Minibinder edits against a phage coil-containing protein

An isoleucine in a target loop stands out at this site, with side chains from separate helices of the starting binder gathered around it. The target is a coil-containing protein from unclassified Caudoviricetes, and the binder is a helical minibinder of 93 residues. All structures and outcomes here come from computational predictions of the interface, not from measurements.

Target sequence: MSEAKFTKGEWFSALDGCVYAPVMGDCKKISTINTMDIIASNEERANAHLIAAAPEMYEMLGKVLTEYKEMLGMSQEVKEIEQLLAKARGEHV

Starting binder sequence: SIPKKAVEVADAVLLALVKEGKKAGISDSSLKFVKMAKKKAKAVFGGLDDDLNDLIDDVIGDDYSDKEVKKIKKIAKNHLLNFLDKAEKRLAQ

Folding the sequences together gives this model.
């Protein structure tokens, strides 16, 4: 079961400052930037690295949420994680 | 993964071509660079540049079968040439 609709698979960044994911044995651009340079700036490349980590962070937060709900119930931390995951799904904003 | 390795290969070749252009006084923001880079990339992936083919083999490493290496190189070539084609069209306007 996948509650999120964002692209599955490992995301990865490139020197162009864009983020890619695998599709049927090839790669698909899932995030792009406007730049006049062939190699993106340090900040643009850093942004791409963070974006590329997003699916892994989402999945890990989901595991943490499940554990916290079982141990602590509806604590403030549980509500904050739920809200963050909902935001990542495009909900509650 | 094969698509991620392919983008790593394409990025390594691009950096090497940027360095080569810099030594020759050719700006990586110029149409001249993009045209030279396209020609060089086709030669490299056609097996006509021993130094850059050694770089490609080093980036790929030993964890892939011959069939997988061929696929990595195909995706890398297509990724790099597509990127350079778009840069060329942008700079020619």
């Amino acid at each position: 079961m996948s509650e999120a609709k964002f692209t599955k698979g490992e995301w990865f960044s490139a020197l162009d400052g864009c983020v890619y994911a695998p599709v049927m044995g090839d790669c698909k651009k899932i995030s792009t930037i406007n730049t006049m340079d062939i190699i993106a700036s340090n900040e643009e490349r850093a942004n791409a690295h963070l974006i590329a980590a997003a699916p892994e962070m989402y999945e890990m937060l989901g595991k943490v949420l499940t554990e916290y709900k079982e141990m602590l119930g509806m604590s403030q931390e549980v509500k904050e994680i739920e809200q963050l995951l909902a935001k990542a799904r495009g909900e509650h904003v | 993964s094969i698509p991620k390795k392919a983008v790593e290969v394409a990025d390594a070749v691009l950096l090497a071509l940027v360095k080569e252009g810099k030594k020759a006084g050719i700006s990586d923001s110029s149409l001249k660079f993009v045209k030279m880079a396209k020609k060089k990339a086709k030669a490299v992936f056609g097996g006509l540049d021993d130094d850059l083919n050694d770089l490609i083999d080093d980036v790929i490493g030993d964890d892939y079968s011959d069939k997988e290496v061929k696929k990595i190189k195909k995706i890398a070539k297509n990724h790099l040439l597509n990127f350079l084609d778009k840069a060329e069209k942008r700079l020619a306007q």

At the start, binder helix 1 runs from target Glu10, Phe12 and Pro22, past Ala14 and Leu15, to that isoleucine, Ile38, and its neighbour Ile39. Helix 4 meets target Asp16, Tyr20 and Ile38, and helix 2 also touches Ile38. Each trial edits the parent sequence, meaning the best design so far, and is compared with it.

Trial 1. P3R, near the start of helix 1, comes out far behind in the prediction. Binder Pro3 rests against target Pro22, Asp26 and Cys27, whereas the arginine variant cannot be placed reliably. A compact ring probably suits this patch better than a long, charged chain, even with an aspartate nearby.

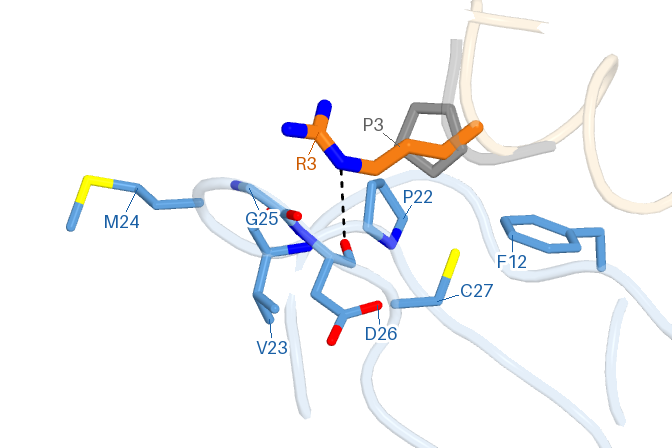
P3R, with the old side chain in gray, the new one in orange and target residues in blue, including Pro22, Asp26 and Cys27. Only one of the repeated predictions is pictured each time, with dashes for its possible hydrogen bonds; some don't hold up in repeat predictions, and the text doesn't count them.

Trial 2. A87L, in helix 4, is predicted to boost binding. Binder Ala87 has no consistent contact with the target, while leucine reaches target Met36, Asp37 and Ile38. Nearby, binder Phe83 gains contact with target Thr35, binder Leu84 with Ile38, and binder Arg90 with Asn34. The larger nonpolar side chain seems to fill a gap and settle the helix against the loop. A87L enters the parent sequence.

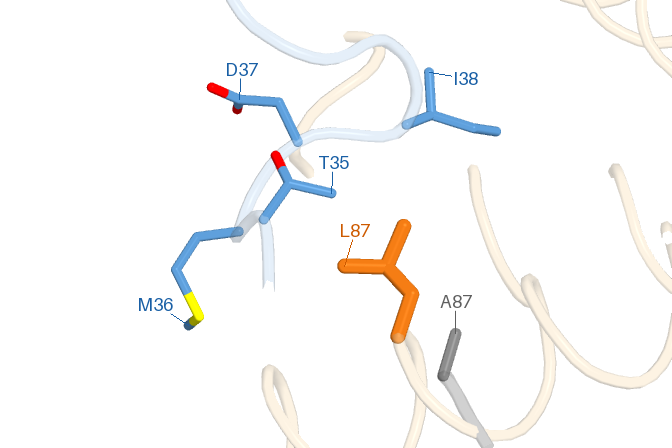
A87L beside target Thr35, Met36, Asp37 and Ile38.

Trial 3. With R90S, near the end of helix 4, the modelled interface deteriorates sharply. Binder Arg90 lies along target Asn34 and Met36 and hydrogen-bonds to the Thr35 backbone; serine keeps only Met36. Binder Val18, Phe83 and Leu84 also lose touch with target Ile39, Thr35 and Ile38, respectively. Serine is probably too short for a backbone bond that helps hold this loop close. Arg90 stays.

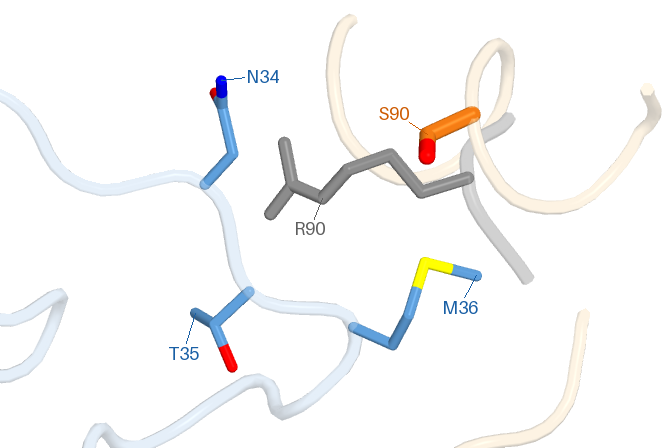
R90S with target Asn34, Thr35 and Met36.

Trial 4. L84F, also in helix 4, is expected to hurt. Binder Leu84 touches target Ile38, but phenylalanine finds no lasting partner. Binder Phe83, Leu87 and Arg90 lose target Thr35, Met36 and Asn34, respectively, although binder Val7 gains target Cys27. The bulky ring may disturb how the helix sits on the loop, and the edit is dropped.

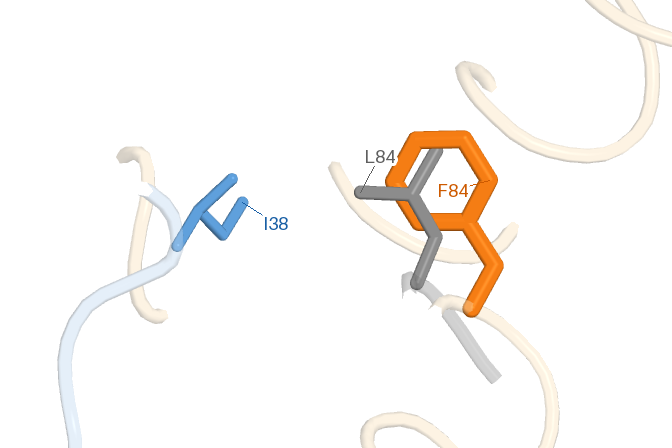
L84F next to target Ile38.

Trial 5. D11E, in the middle of helix 1, is predicted to diminish binding greatly. Like binder Asp11, glutamate touches target Ala14 and Leu15 and hydrogen-bonds to the Leu15 backbone, so its own contacts do not explain the result. Elsewhere, binder Lys4, Val7 and Val18 lose packing against target Glu10, Ala14 and Ile39, respectively, while binder Ser1, Pro3 and Leu15 pick up target Glu10, Phe12 and Ile39. Accommodating the extra methylene may shift the whole helix. Asp11 is retained.

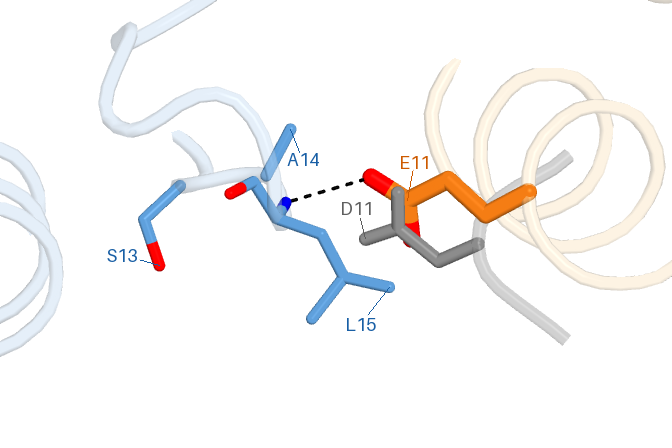
D11E with target Ser13, Ala14 and Leu15.

Trial 6. D11M falls far behind the parent sequence in the prediction. The aspartate's contacts with target Ala14 and Leu15 give way to a model with no dependable binding arrangement. Methionine is longer and lacks the carboxylate, so both poor fit and loss of the backbone hydrogen bond are plausible causes.

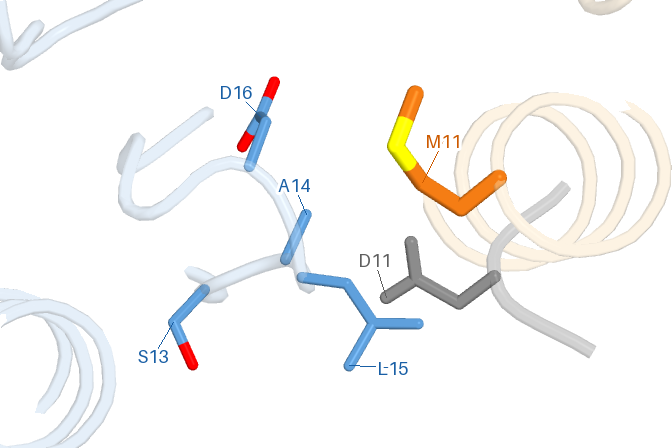
D11M alongside target Ser13, Ala14, Leu15 and Asp16.

Trial 7. P3F comes out behind in the prediction. In the parent sequence, binder Pro3 touches target Pro22, Gly25, Asp26 and Cys27. Phenylalanine keeps these and adds target Phe12, so the contacts do not account for the setback. Proline's small, rigid ring may simply suit the first turn of a helix better, and it stays.

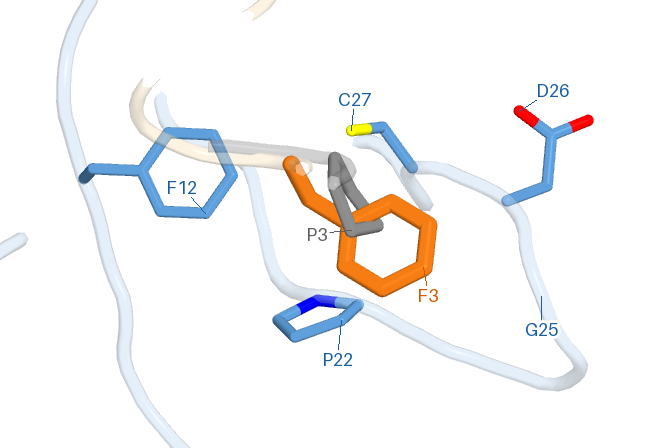
P3F among target Phe12, Pro22, Gly25, Asp26 and Cys27.

Trial 8. K71R, in helix 4, leaves the modelled interface about level with the parent sequence. Binder Lys71 only grazes target Gly25, while arginine hydrogen-bonds to its backbone. The charge is conserved, and a peripheral bond may gain little over one to water. The edit is not carried forward.

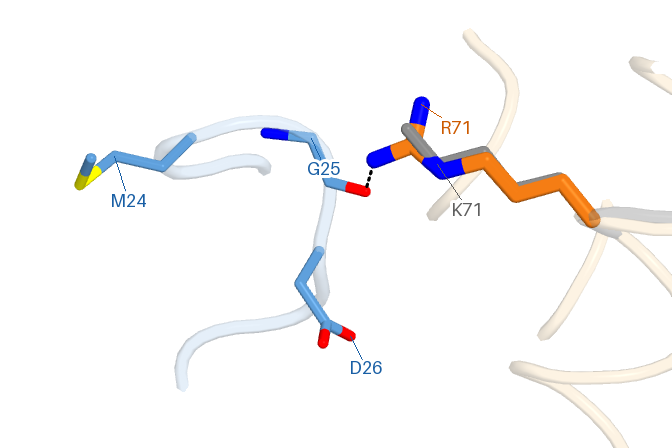
K71R near target Met24, Gly25 and Asp26.

Trial 9. I75V, a turn further along helix 4, makes essentially no difference to predicted binding. Both side chains sit at the fringe of target Gly25, Asp26 and Cys27. Removing a single carbon while keeping a branched, nonpolar shape appears to be tolerated. The parent sequence keeps Ile75.

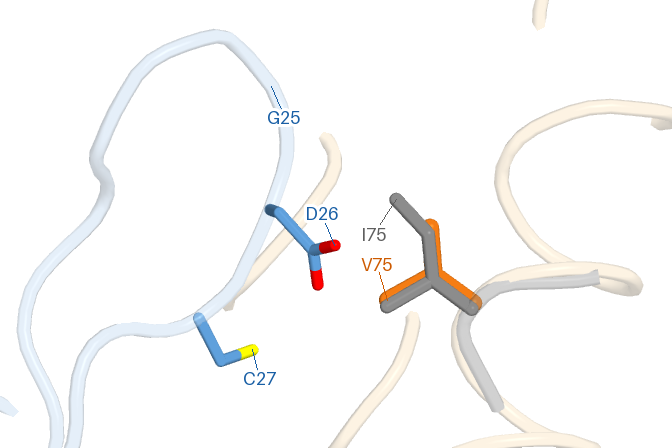
I75V beside target Gly25, Asp26 and Cys27.

Trial 10. D11Y is expected to hurt severely. Binder Asp11 bonds to the backbone of target Leu15, but with tyrosine the binder's position becomes uncertain. Tyrosine can form hydrogen bonds too, yet its hydroxyl sits beyond a large ring, probably too far out to stand in for aspartate.

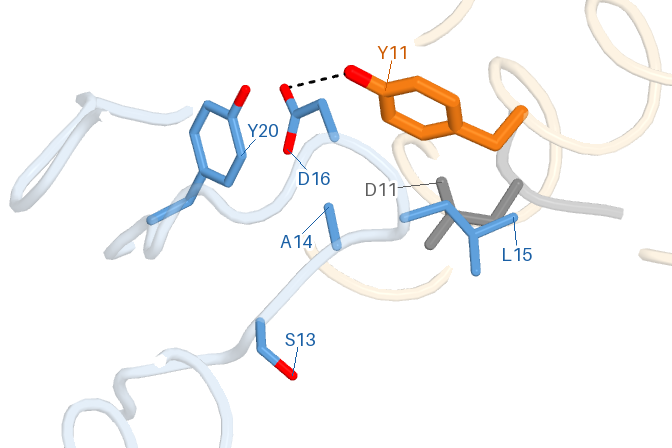
D11Y with target Ala14, Leu15, Asp16 and Tyr20.

Trial 11. With D11F, predicted binding diminishes steeply. No trustworthy placement emerges to compare with the aspartate's fit against target Ala14 and Leu15. Although those neighbours are nonpolar, the variants at this position together suggest a need for a short polar group that meets the backbone. Asp11 remains.

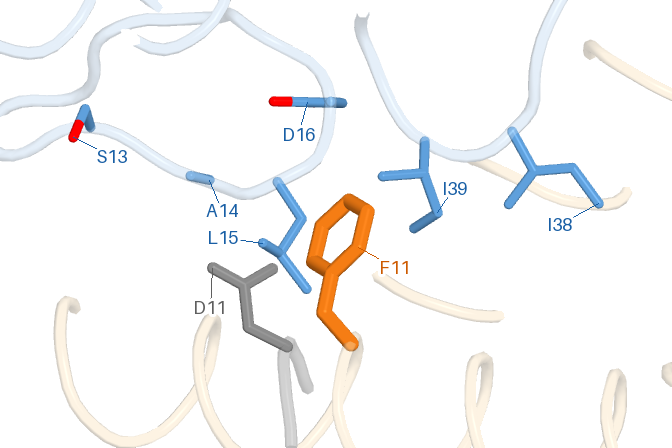
D11F with target Ala14, Leu15, Asp16, Ile38 and Ile39.

Trial 12. I75K comes out far behind in the prediction. Where binder Ile75 only brushes the target, lysine forms a hydrogen bond to the backbone of target Gly25, and binder Val7 loses target Ala14. These changes hardly explain so large an effect. Since valine is tolerated, the position may need a nonpolar side chain for the binder's own packing.

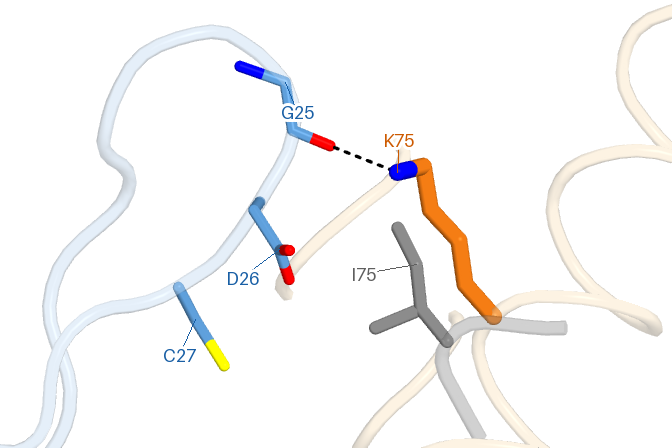
I75K near target Gly25, Asp26 and Cys27.

Trial 13. The modelled interface deteriorates with R90Y. Tyrosine holds on to target Met36 but gives up the arginine's contact with Asn34 and its bond to the Thr35 backbone. Binder Val18, Phe83 and Leu84 lose the same loop contacts as with serine. The penalty is milder, perhaps because the ring covers Met36 more fully, but Arg90 stays.

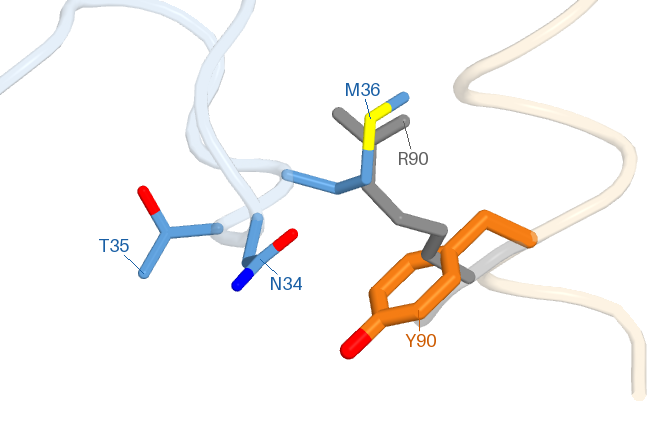
R90Y alongside target Asn34, Thr35 and Met36.

Trial 14. R90I is predicted to diminish binding by a wide margin. Isoleucine likewise retains only target Met36, and the losses at binder Val18, Phe83 and Leu84 recur. Small, aromatic and aliphatic replacements all share this pattern, which points to arginine's reach and its bond to the target Thr35 backbone as the likely requirements.

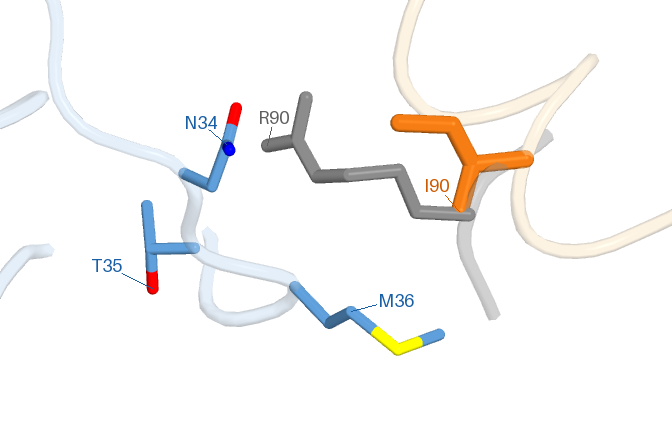
R90I beside target Asn34, Thr35 and Met36.

Trial 15. With F83H, in helix 4, the modelled interface improves. Binder Phe83 lies against target Asp16, Thr35 and Ile38; histidine keeps Asp16, lets go of Thr35 and hydrogen-bonds to the Ile38 backbone. Binder Leu14 also gains target Ile39, and binder Val18 gains target Ile38. A smaller, polar ring probably suits the neighbouring carboxylate and backbone, and may let helix 1 approach the loop. F83H joins the parent sequence.

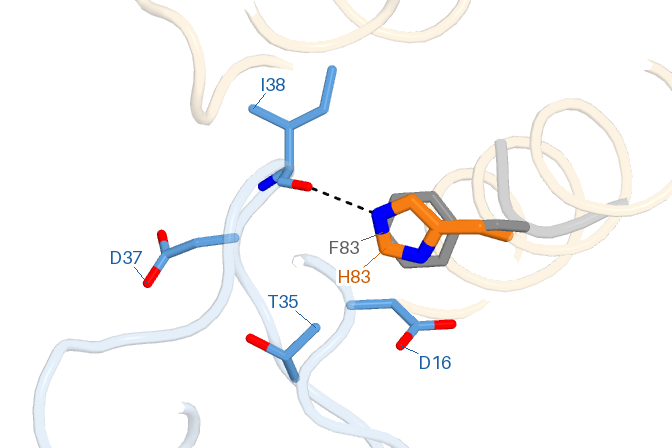
F83H among target Asp16, Thr35, Asp37 and Ile38.

Trial 16. L14F, in helix 1, is expected to hurt a great deal. Binder Leu14 spans target Leu15, Ile38 and Ile39, while phenylalanine touches only the isoleucines. Binder Val18 loses those same isoleucines and binder Pro3 loses target Gly25, though binder Ser1 gains a hydrogen bond to target Glu10. The ring probably crowds an already well-filled hydrophobic cluster. Leu14 is kept.

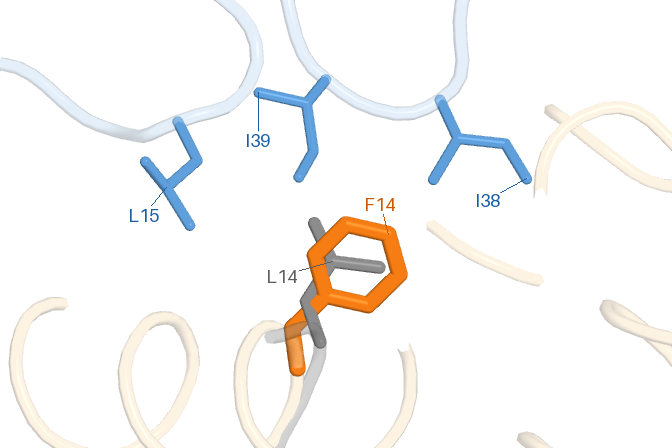
L14F with target Leu15, Ile38 and Ile39.

The best design carries A87L/F83H. It comes out far ahead of the starting design in the prediction, and its interface is modelled with confidence.

Final binder sequence: SIPKKAVEVADAVLLALVKEGKKAGISDSSLKFVKMAKKKAKAVFGGLDDDLNDLIDDVIGDDYSDKEVKKIKKIAKNHLLNHLDKLEKRLAQ

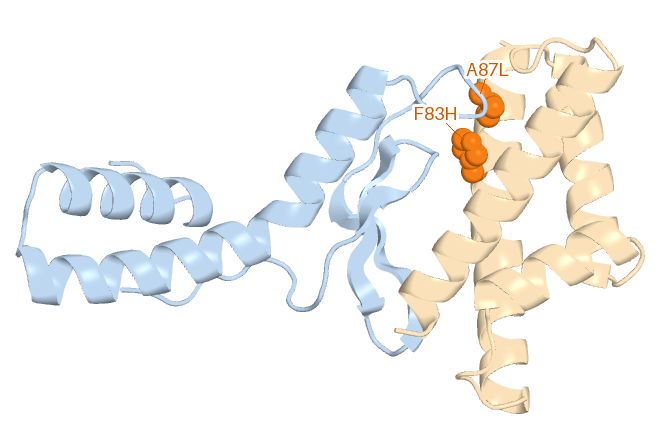
The whole final complex, with the target in pale blue, the binder in pale orange and the A87L/F83H side chains as orange spheres.

Against this target, the predictions favor a close nonpolar fit around the loop from Met36 to Ile39. Binder Leu14, Val18, Phe33, Leu84 and Leu87 supply it. Leucine is preferred to alanine at position 87, and to phenylalanine at positions 14 and 84.

They also favor polar side chains sized to meet the target's backbone: binder Asp11 at target Leu15, binder His83 at target Ile38, and binder Arg90 at target Thr35. At the other end of the site, binder position 3 does best with proline, and position 75 accepts isoleucine or valine. The salt bridge from binder Lys4 to target Glu10 and the packing of binder Val7 and His79 are present in the final model but untested by edits.

The changes to avoid, on these predictions, are longer side chains at binder position 11, even with the same charge; added bulk at 3, 14 or 84; lysine at 75; and replacement of Arg90. An extra contact or hydrogen bond near the edge of the site does not by itself improve predicted binding.